Researcher: Which surface does the binder cover on our target, archaeal large ribosomal subunit protein eL30?

Target sequence: MDIDRGIRVAVDTGNVILGSKRTIQSLKLGKGKLVVMASNIPEDLKEDIEYYAKLSEIPVYTHEGTSVELGSVCGKPFTVGALLIQDPGDSTILEMVG

Starting antibody Fv: VH: QVQLVQSGAEVKKPGASVKVSCKASGYTFDKYAINWVRQATGQGLEWMGWINPGNGDAGYAQKFQGRVTMTRNTSISTAYMELSSLRSEDTAVYYCARQSETTKGYFLDYWGQGTTVTVSS VL: QSVLTQPPSVSAAPGQKVTISCSGSSSNIGSLGVSWYQQLPGTAPKLLIYDNNKRPSGIPDRFSGSKSGTSATLGITGLQTGDEADYYCGTHDFLLEGYLVFGGGTKLTVL

Modelled complex:
């Protein structure tokens, strides 16, 4: 299972927060197991994600694709700047990047 | 030839519902999201939501959450938008549009002709 | 209040050049591709520019797009009376998850 498939399975079977704003909000509460960021995320959002993820010891993975490509990986017709995996469901994604 | 053909004009009373159809042709229907956008007379474009025809998943602008439903029938390549609890402020032209993409973003490359919905008492 | 700000109107004489601006932020225009739409009176919008500066087939090269920082610009040279229309910019936004965002529109008058 490659990383993109691992993300999609987590979205389809687990509990995944999609979107930069919602990801940051949940990270502030110390929630989540893995952050995935798009390659084109604005610097101020990237800095916030990295800061709050570090405080809660939540790993951050930077996807090589843009927010359009990450949205497509998630099976969505909208941009995904960042996502937060709270429950990977059937995905082995946490073992791949953790 | 990519084409989106919408259903005809509707006149409704407050409190009723309207369902606008958008028949697609000239491309693989389930490969592209359909967006719905409305425009009141003399006003700008207002995004309402999208539907993914491949799986039927839809997302709505918060303003319309709870009043709008977007659906599709893939066997006839047709998308639908239903708006309930109509008010006079819902008087507008309603457009469907096909969403296309590059690695840098999304855009609406083909638009239906528009469906005028008039809500009057 | 639109997230993307456009001037409400612009005007120029036939044959002249006009530019229409679209101001946004780092979460939209600064990071994502901009599209432009032309809406002739009484008609549906039509895609004019995508991906900041690309023209779909059938759009003449006197229409151009550019982006600098958080601002995008539509340029129209050799203005014709048939260019009289409303023009909208559009993009997505990292903070408005799932939303397609349009500017408020600019009415171009060809005098």
């Amino acid at each position: 299972m490659d990383i993109d498939r691992g993300i999609r399975v987590a979205v389809d079977t687990g509990n995944v927060i999609l979107g930069s704003k919602r990801t940051i909000q949940s990270l502030k509460l110390g929630k989540g197991k893995l952050v995935v960021m798009a390659s084109n995320i604005p610097e101020d959002l990237k800095e916030d994600i990295e800061y709050y993820a570090k405080l809660s010891e939540i790993p951050v993975y930077t996807h090589e694709g843009t927010s359009v490509e990450l949205g497509s990986v998630c099976g969505k017709p909208f941009t995904v700047g960042a996502l937060l995996i709270q429950d990977p469901g059937d995905s082995t994604i946490l073992e791949m990047v953790g | 030839q990519v084409q989106l053909v919408q259903s005809g004009a509707e006149v409704k009373k407050p409190g009723a519902s309207v369902k606008v159809s958008c028949k697609a042709s000239g491309y693989t229907f389930d490969k592209y999201a359909i967006n719905w956008v409305r425009q009141a007379t003399g006003q700008g474009l207002e995004w309402m939501g999208w539907i993914n025809p491949g799986n039927g998943d839809a997302g709505y602008a918060q303003k319309f959450q709870g009043r709008v439903t977007m659906t599709r029938n893939t066997s006839i390549s047709t998308a639908y938008m239903e708006l309930s609890s109509l008010r006079s402020e819902d008087t507008a032209v309603y457009y469907c549009a096909r969403q296309s993409e590059t690695t840098k973003g999304y855009f609406l490359d083909y638009w239906g002709q528009g469906t005028t919905v008039t809500v009057s008492s | 209040q639109s997230v993307l700000t456009q001037p409400p109107s612009v005007s120029a004489a036939p044959g002249q050049k006009v530019t229409i601006s679209c101001s946004g932020s780092s979460s939209n225009i600064g990071s994502l591709g901009v599209s432009w739409y032309q809406q002739l009176p009484g008609t549906a919008p039509k895609l004019l520019i995508y991906d900041n500066n690309k023209r779909p087939s059938g759009i003449p090269d006197r229409f151009s797009g550019s982006k600098s920082g958080t601002s995008a610009t539509l340029g129209i040279t050799g203005l014709q009376t048939g260019d009289e229309a409303d023009y909208y910019c559009g993009t997505h936004d990292f903070l408005l998850e799932g939303y397609l965002v349009f500017g408020g529109g600019t009415k171009l008058t060809v005098l």

Modeller: It covers the target loop from G75 to G81, the neighbouring helix around V68, a patch around P42 and L45, and an edge at G19. Numbering is sequential along each chain. All structures and binding outcomes here are computed, not measured. Each round is compared with the best design so far, the reference.

Researcher: Is F to S at light-chain position 94 bad news for binding?

Modeller: Yes, predicted binding is weaker. The ring in CDR-L3 rests against target N40, I41, P42, L45, S67 and G81. Serine yields no reliable pose, perhaps because it is too small to fill that site.

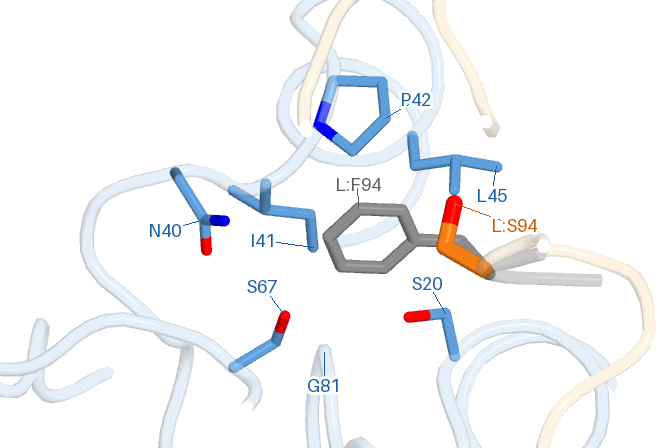
F to S at light-chain position 94 near target P42 and L45, with the old side chain gray, the new one orange and target residues blue. Here and below, any dashes link polar atoms that lie close in one sampled model; the text counts only contacts that most of the models share.

Researcher: What's the verdict on Y to W at heavy-chain position 106?

Modeller: Unfavorable: much weaker predicted binding. This CDR-H3 tyrosine lies against target V68, P77, F78 and T79. With tryptophan the binder has no dependable placement, suggesting that the larger ring fits poorly.

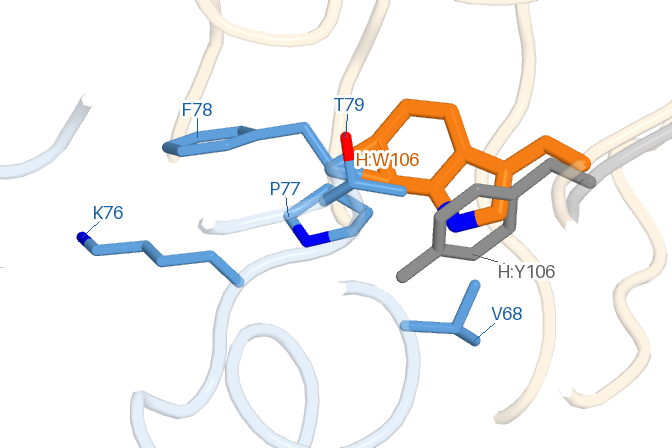
Y to W at heavy-chain position 106, with target V68 and K76 through T79.

Researcher: Would N to K at heavy-chain position 52 hurt the binder's grip?

Modeller: No, it is predicted to improve it greatly. In CDR-H2, asparagine only grazes target G75. Lysine hydrogen-bonds to that residue's backbone and leans on target P77, probably thanks to its longer reach. This becomes the reference.

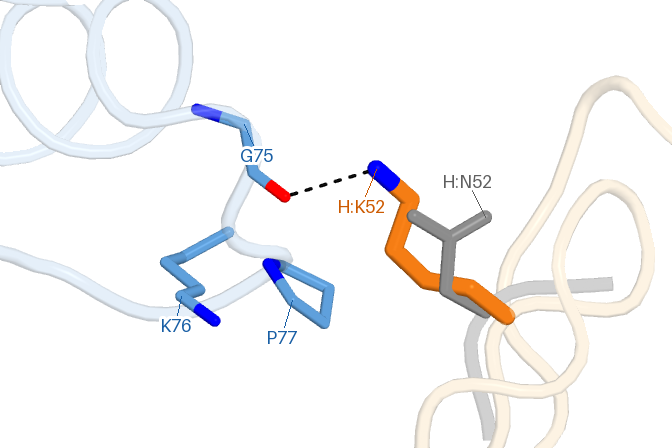
N to K at heavy-chain position 52, with target G75, K76 and P77.

Researcher: How would binding shift with Q to Y at heavy-chain position 99 and E to D at light-chain position 97?

Modeller: It is predicted to weaken sharply. In CDR-H3, tyrosine trades glutamine's hydrogen bond to the target P77 backbone for packing. In CDR-L3, glutamate touches target G19 and bonds to the S20 backbone, whereas the shorter aspartate meets target R22. Heavy-chain Y106 also loses a bond to the target F78 backbone. Either replacement could be responsible.

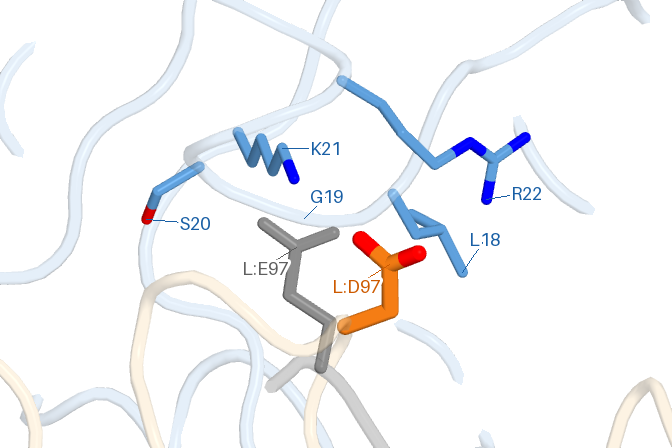
E to D at light-chain position 97, with target L18 through R22.

Researcher: Should Q to V at heavy-chain position 99 bind worse than the reference?

Modeller: Yes, worse in the prediction. Valine's side chain cannot hydrogen-bond to target P77 and finds no lasting contact. Heavy-chain Y106 again loses its bond to target F78, and new packing between light-chain H92 and target T79 apparently cannot compensate.

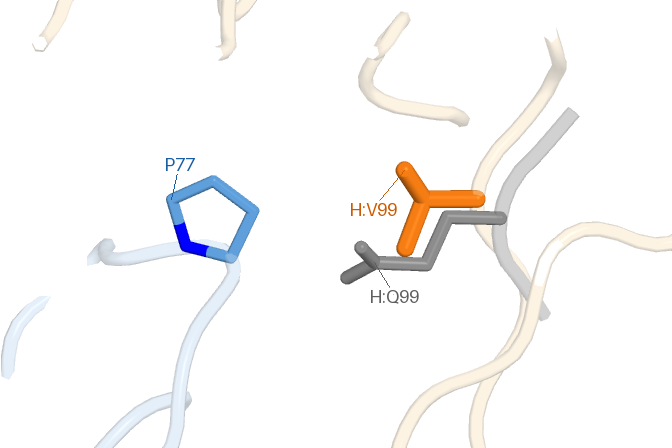
Q to V at heavy-chain position 99, with target P77.

Researcher: Frankly, is Y to D at heavy-chain position 106 bad news?

Modeller: Yes, predicted binding suffers badly. No trustworthy pose emerges. A short, charged side chain probably suits the largely nonpolar surface of target V68, P77 and F78 much less than tyrosine does.

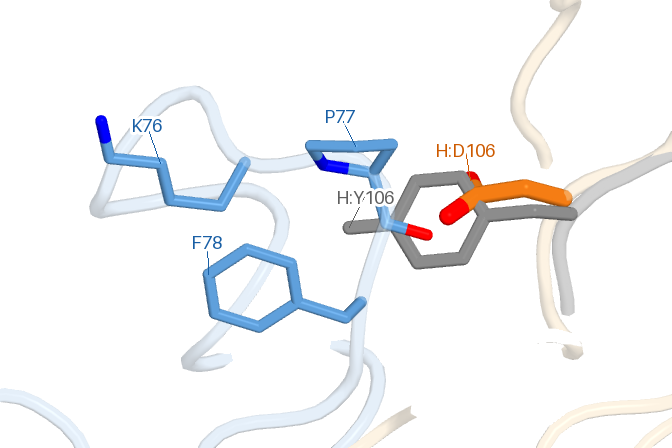
Y to D at heavy-chain position 106 near target K76, P77 and F78, with the old binder laid onto the new pose.

Researcher: May I ask whether F to I at light-chain position 94 is bad for binding?

Modeller: Yes, it is predicted to be very bad. Of the ring's target partners, isoleucine keeps only S67, although light-chain S31 and L32 pick up target N40 and T79, respectively. Hydrophobicity alone seems insufficient here.

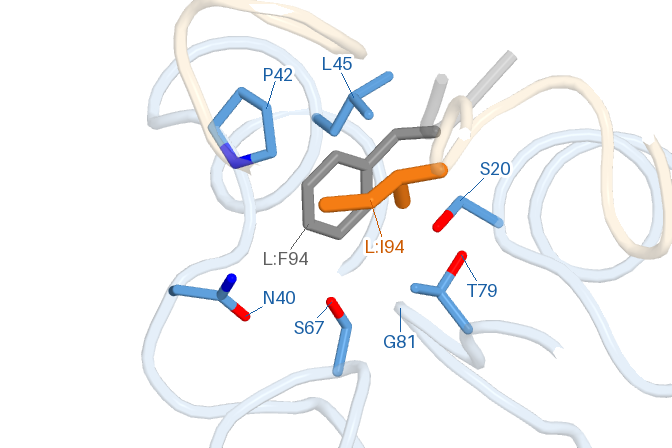
F to I at light-chain position 94, with target N40, P42, L45 and S67.

Researcher: What's the verdict on Y to L at heavy-chain position 106 with H to N at light-chain position 92?

Modeller: Favorable: stronger predicted binding. Leucine keeps the packing against target V68, F78 and T79, giving up P77 and the F78 backbone bond. In CDR-L3, asparagine settles against target T79, which histidine only brushes. Both replacements enter the reference, and neither can be credited alone.

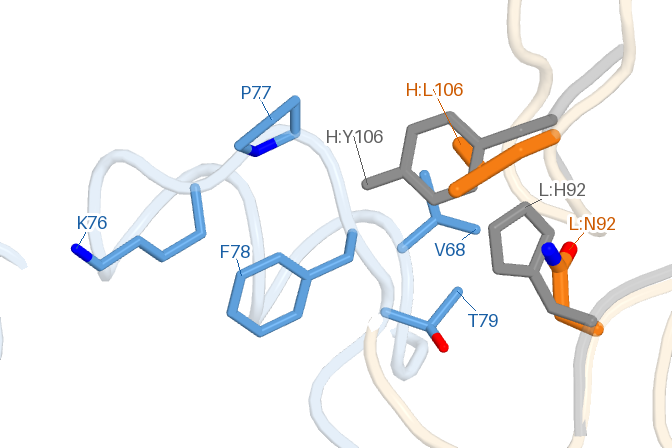
Y to L at heavy-chain position 106 and H to N at light-chain position 92, with target V68, F78 and T79.

Researcher: Would S to H at position 26 and E to L at position 97, both light-chain, hurt the grip?

Modeller: Yes, the modelled grip weakens greatly, and the pose changes. Glutamate's packing at target G19 and V80 and hydrogen bonds to S20 and G81 give way to faint leucine contacts with target L29, G30 and L55. In CDR-L1, histidine loses serine's glancing contact with target P42 and D44. The lost bonds plausibly matter, but this round does not isolate them.

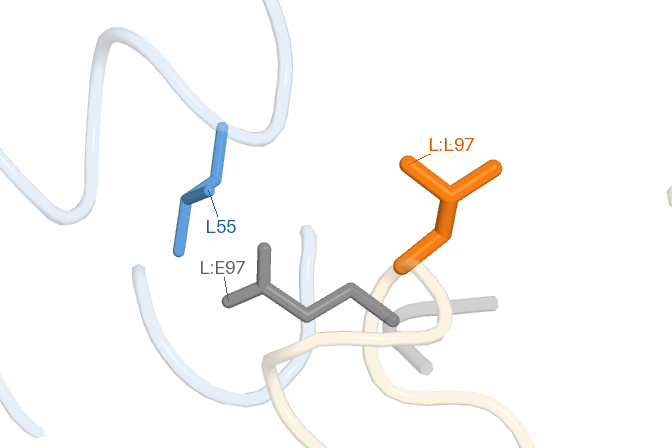
E to L at light-chain position 97 near target L55, with the old binder laid onto the new pose.

Researcher: How would binding shift with T to R at heavy-chain position 102 and E to Q at light-chain position 97?

Modeller: It is expected to fall steeply. In CDR-H3, threonine skims target V68, while arginine bonds to the target backbone at V68, K76, P77 and F78. However, heavy-chain E101 and T103 lose their packing on that target helix at V68 and E69. Glutamine also bonds to target L18 instead of S20 and G81. The losses may outweigh the new bonds.

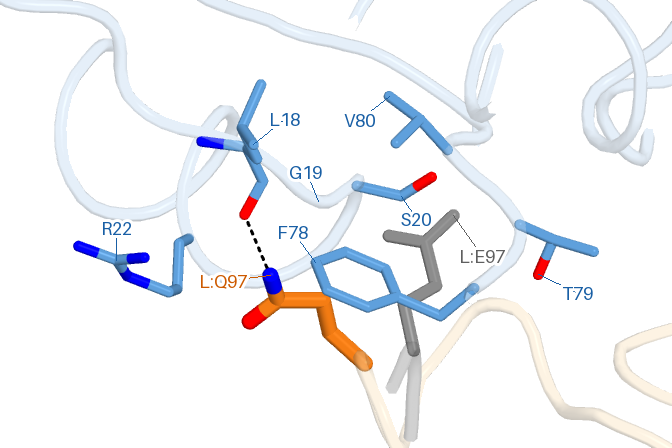
E to Q at light-chain position 97, with target L18, G19, S20 and V80.

Researcher: Should T to I at position 102 with L to W at position 106, both heavy-chain, bind worse than the reference?

Modeller: Yes, far worse by prediction. Isoleucine, like threonine, hardly reaches target V68, and tryptophan turns leucine's packing into marginal contact with target P77, F78 and T79. Heavy-chain E101 and T103 and light-chain N92 lose packing too. Excess bulk would fit the earlier tryptophan result.

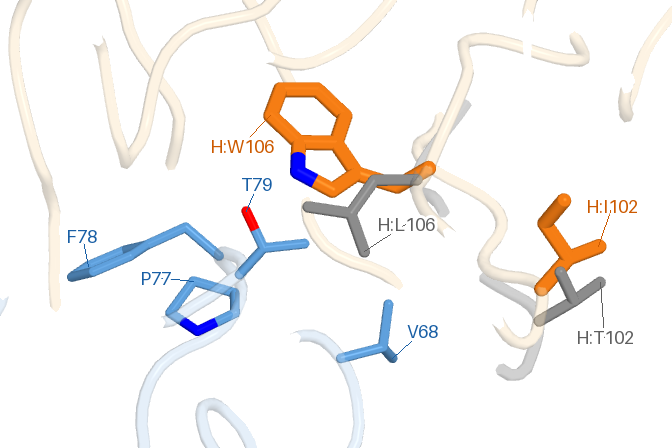
T to I at heavy-chain position 102 and L to W at 106, with target V68, P77, F78 and T79.

Researcher: Bluntly, is S to G at position 31 with F to Y at position 94, both light-chain, bad news?

Modeller: Yes, computed binding suffers heavily. The CDR-L1 serine only brushes target N40 and P42, part of the phenylalanine's site. The variant has no credible pose, so contacts cannot assign the blame.

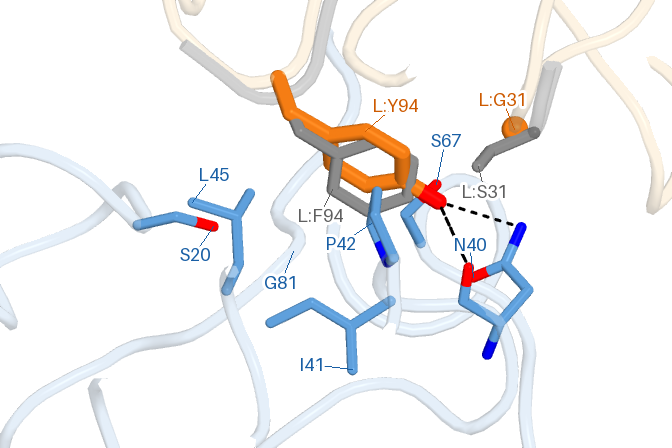
S to G at light-chain position 31 and F to Y at 94, with target N40, P42 and L45.

Researcher: Is N to L at light-chain position 92 bad for binding?

Modeller: Yes, predicted binding is much weaker. Leucine still meets target T79, but heavy-chain L106 loses target V68, while light-chain E97 gains target R22. The small, polar asparagine may help position nearby side chains.

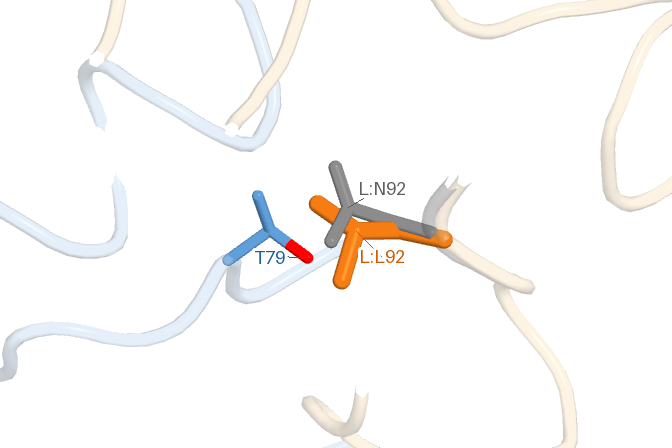
N to L at light-chain position 92, with target T79.

Researcher: What's the verdict on N to W at light-chain position 92?

Modeller: Unfavorable: far weaker modelled binding. Contact with target T79 becomes marginal, and light-chain E97 loses its bond to the target S20 backbone. The large ring may distort CDR-L3.

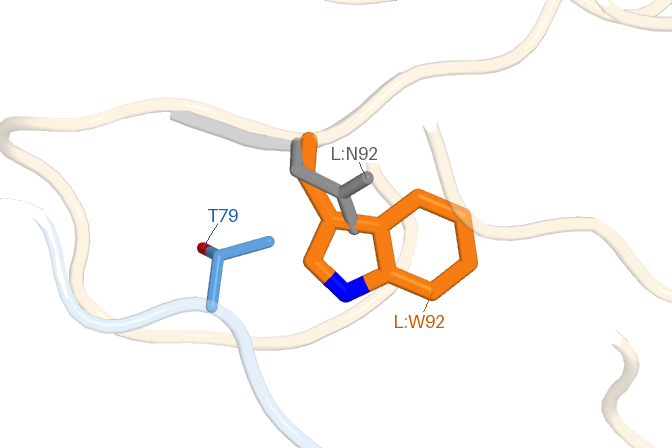
N to W at light-chain position 92, with target T79.

Researcher: Would F to Y at light-chain position 94 alone hurt the grip?

Modeller: Yes, it is predicted to weaken it greatly. Tyrosine keeps all of phenylalanine's packing and adds hydrogen bonds to target N40 and S67, so the contacts do not explain this. Burying the hydroxyl may be costly.

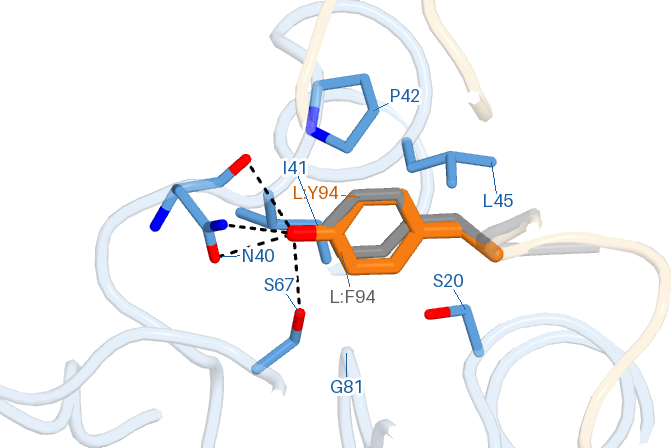
F to Y at light-chain position 94, with target N40, P42, L45 and S67.

Researcher: How would binding shift with D to E at heavy-chain position 57?

Modeller: It is predicted to strengthen. In CDR-H2, aspartate scarcely reaches target K76, whereas glutamate forms a salt bridge with it. The extra methylene probably brings the charges within range. This becomes the reference.

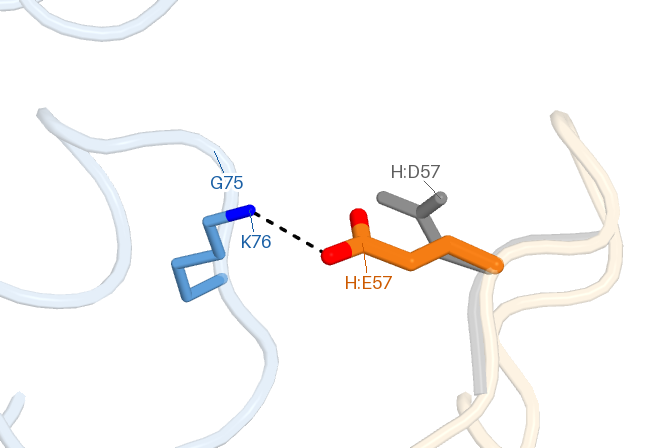
D to E at heavy-chain position 57, with target G75 and K76.

Researcher: Should N to Y at light-chain position 92 bind worse than the reference?

Modeller: Yes, it is predicted to bind worse. Tyrosine keeps target T79 and adds F78, and heavy-chain K52 gains packing against target P77. These gains leave the decline unexplained.

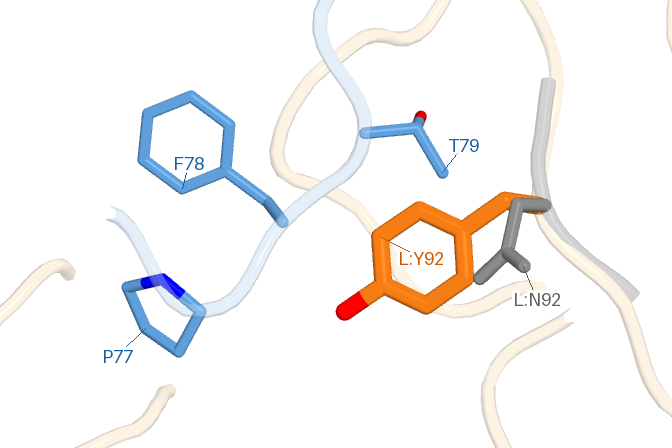
N to Y at light-chain position 92, with target P77, F78 and T79.

Researcher: Which design is best overall?

Modeller: The one carrying heavy-chain K52, E57 and L106 with light-chain N92. Its predicted binding is far better than the starting design's, and its interface is modelled with confidence.

Its sequence: VH: QVQLVQSGAEVKKPGASVKVSCKASGYTFDKYAINWVRQATGQGLEWMGWIKPGNGEAGYAQKFQGRVTMTRNTSISTAYMELSSLRSEDTAVYYCARQSETTKGLFLDYWGQGTTVTVSS VL: QSVLTQPPSVSAAPGQKVTISCSGSSSNIGSLGVSWYQQLPGTAPKLLIYDNNKRPSGIPDRFSGSKSGTSATLGITGLQTGDEADYYCGTNDFLLEGYLVFGGGTKLTVL

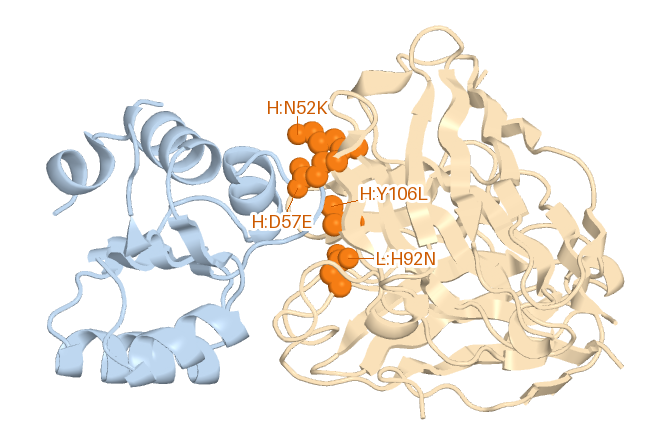
The final complex, with the target pale blue, the binder pale orange and the changed side chains as orange spheres.

Researcher: What does this target want from a binder?

Modeller: Along target G75 to P77, the predictions favor polar side chains with reach: heavy-chain K52 and Q99 for backbone hydrogen bonds, and heavy-chain E57 for the charge of target K76. Beside them, heavy-chain W50 covers target P77 and F78, though it is never varied.

Around target V68, F78 and T79, they favor the moderately sized, hydrophobic heavy-chain L106 paired with the small, polar light-chain N92. The target patch around P42 and L45 prefers the plain aromatic ring of light-chain F94. Light-chain E97 seems worth keeping for its bonds to the target S20 and G81 backbone, although its replacements always come with another change.

The predictions argue against tryptophan or aspartate at heavy-chain 106, valine at heavy-chain 99, leucine or large aromatics at light-chain 92, and serine, isoleucine or even tyrosine at light-chain 94. Extra contacts alone do not ensure better predicted binding.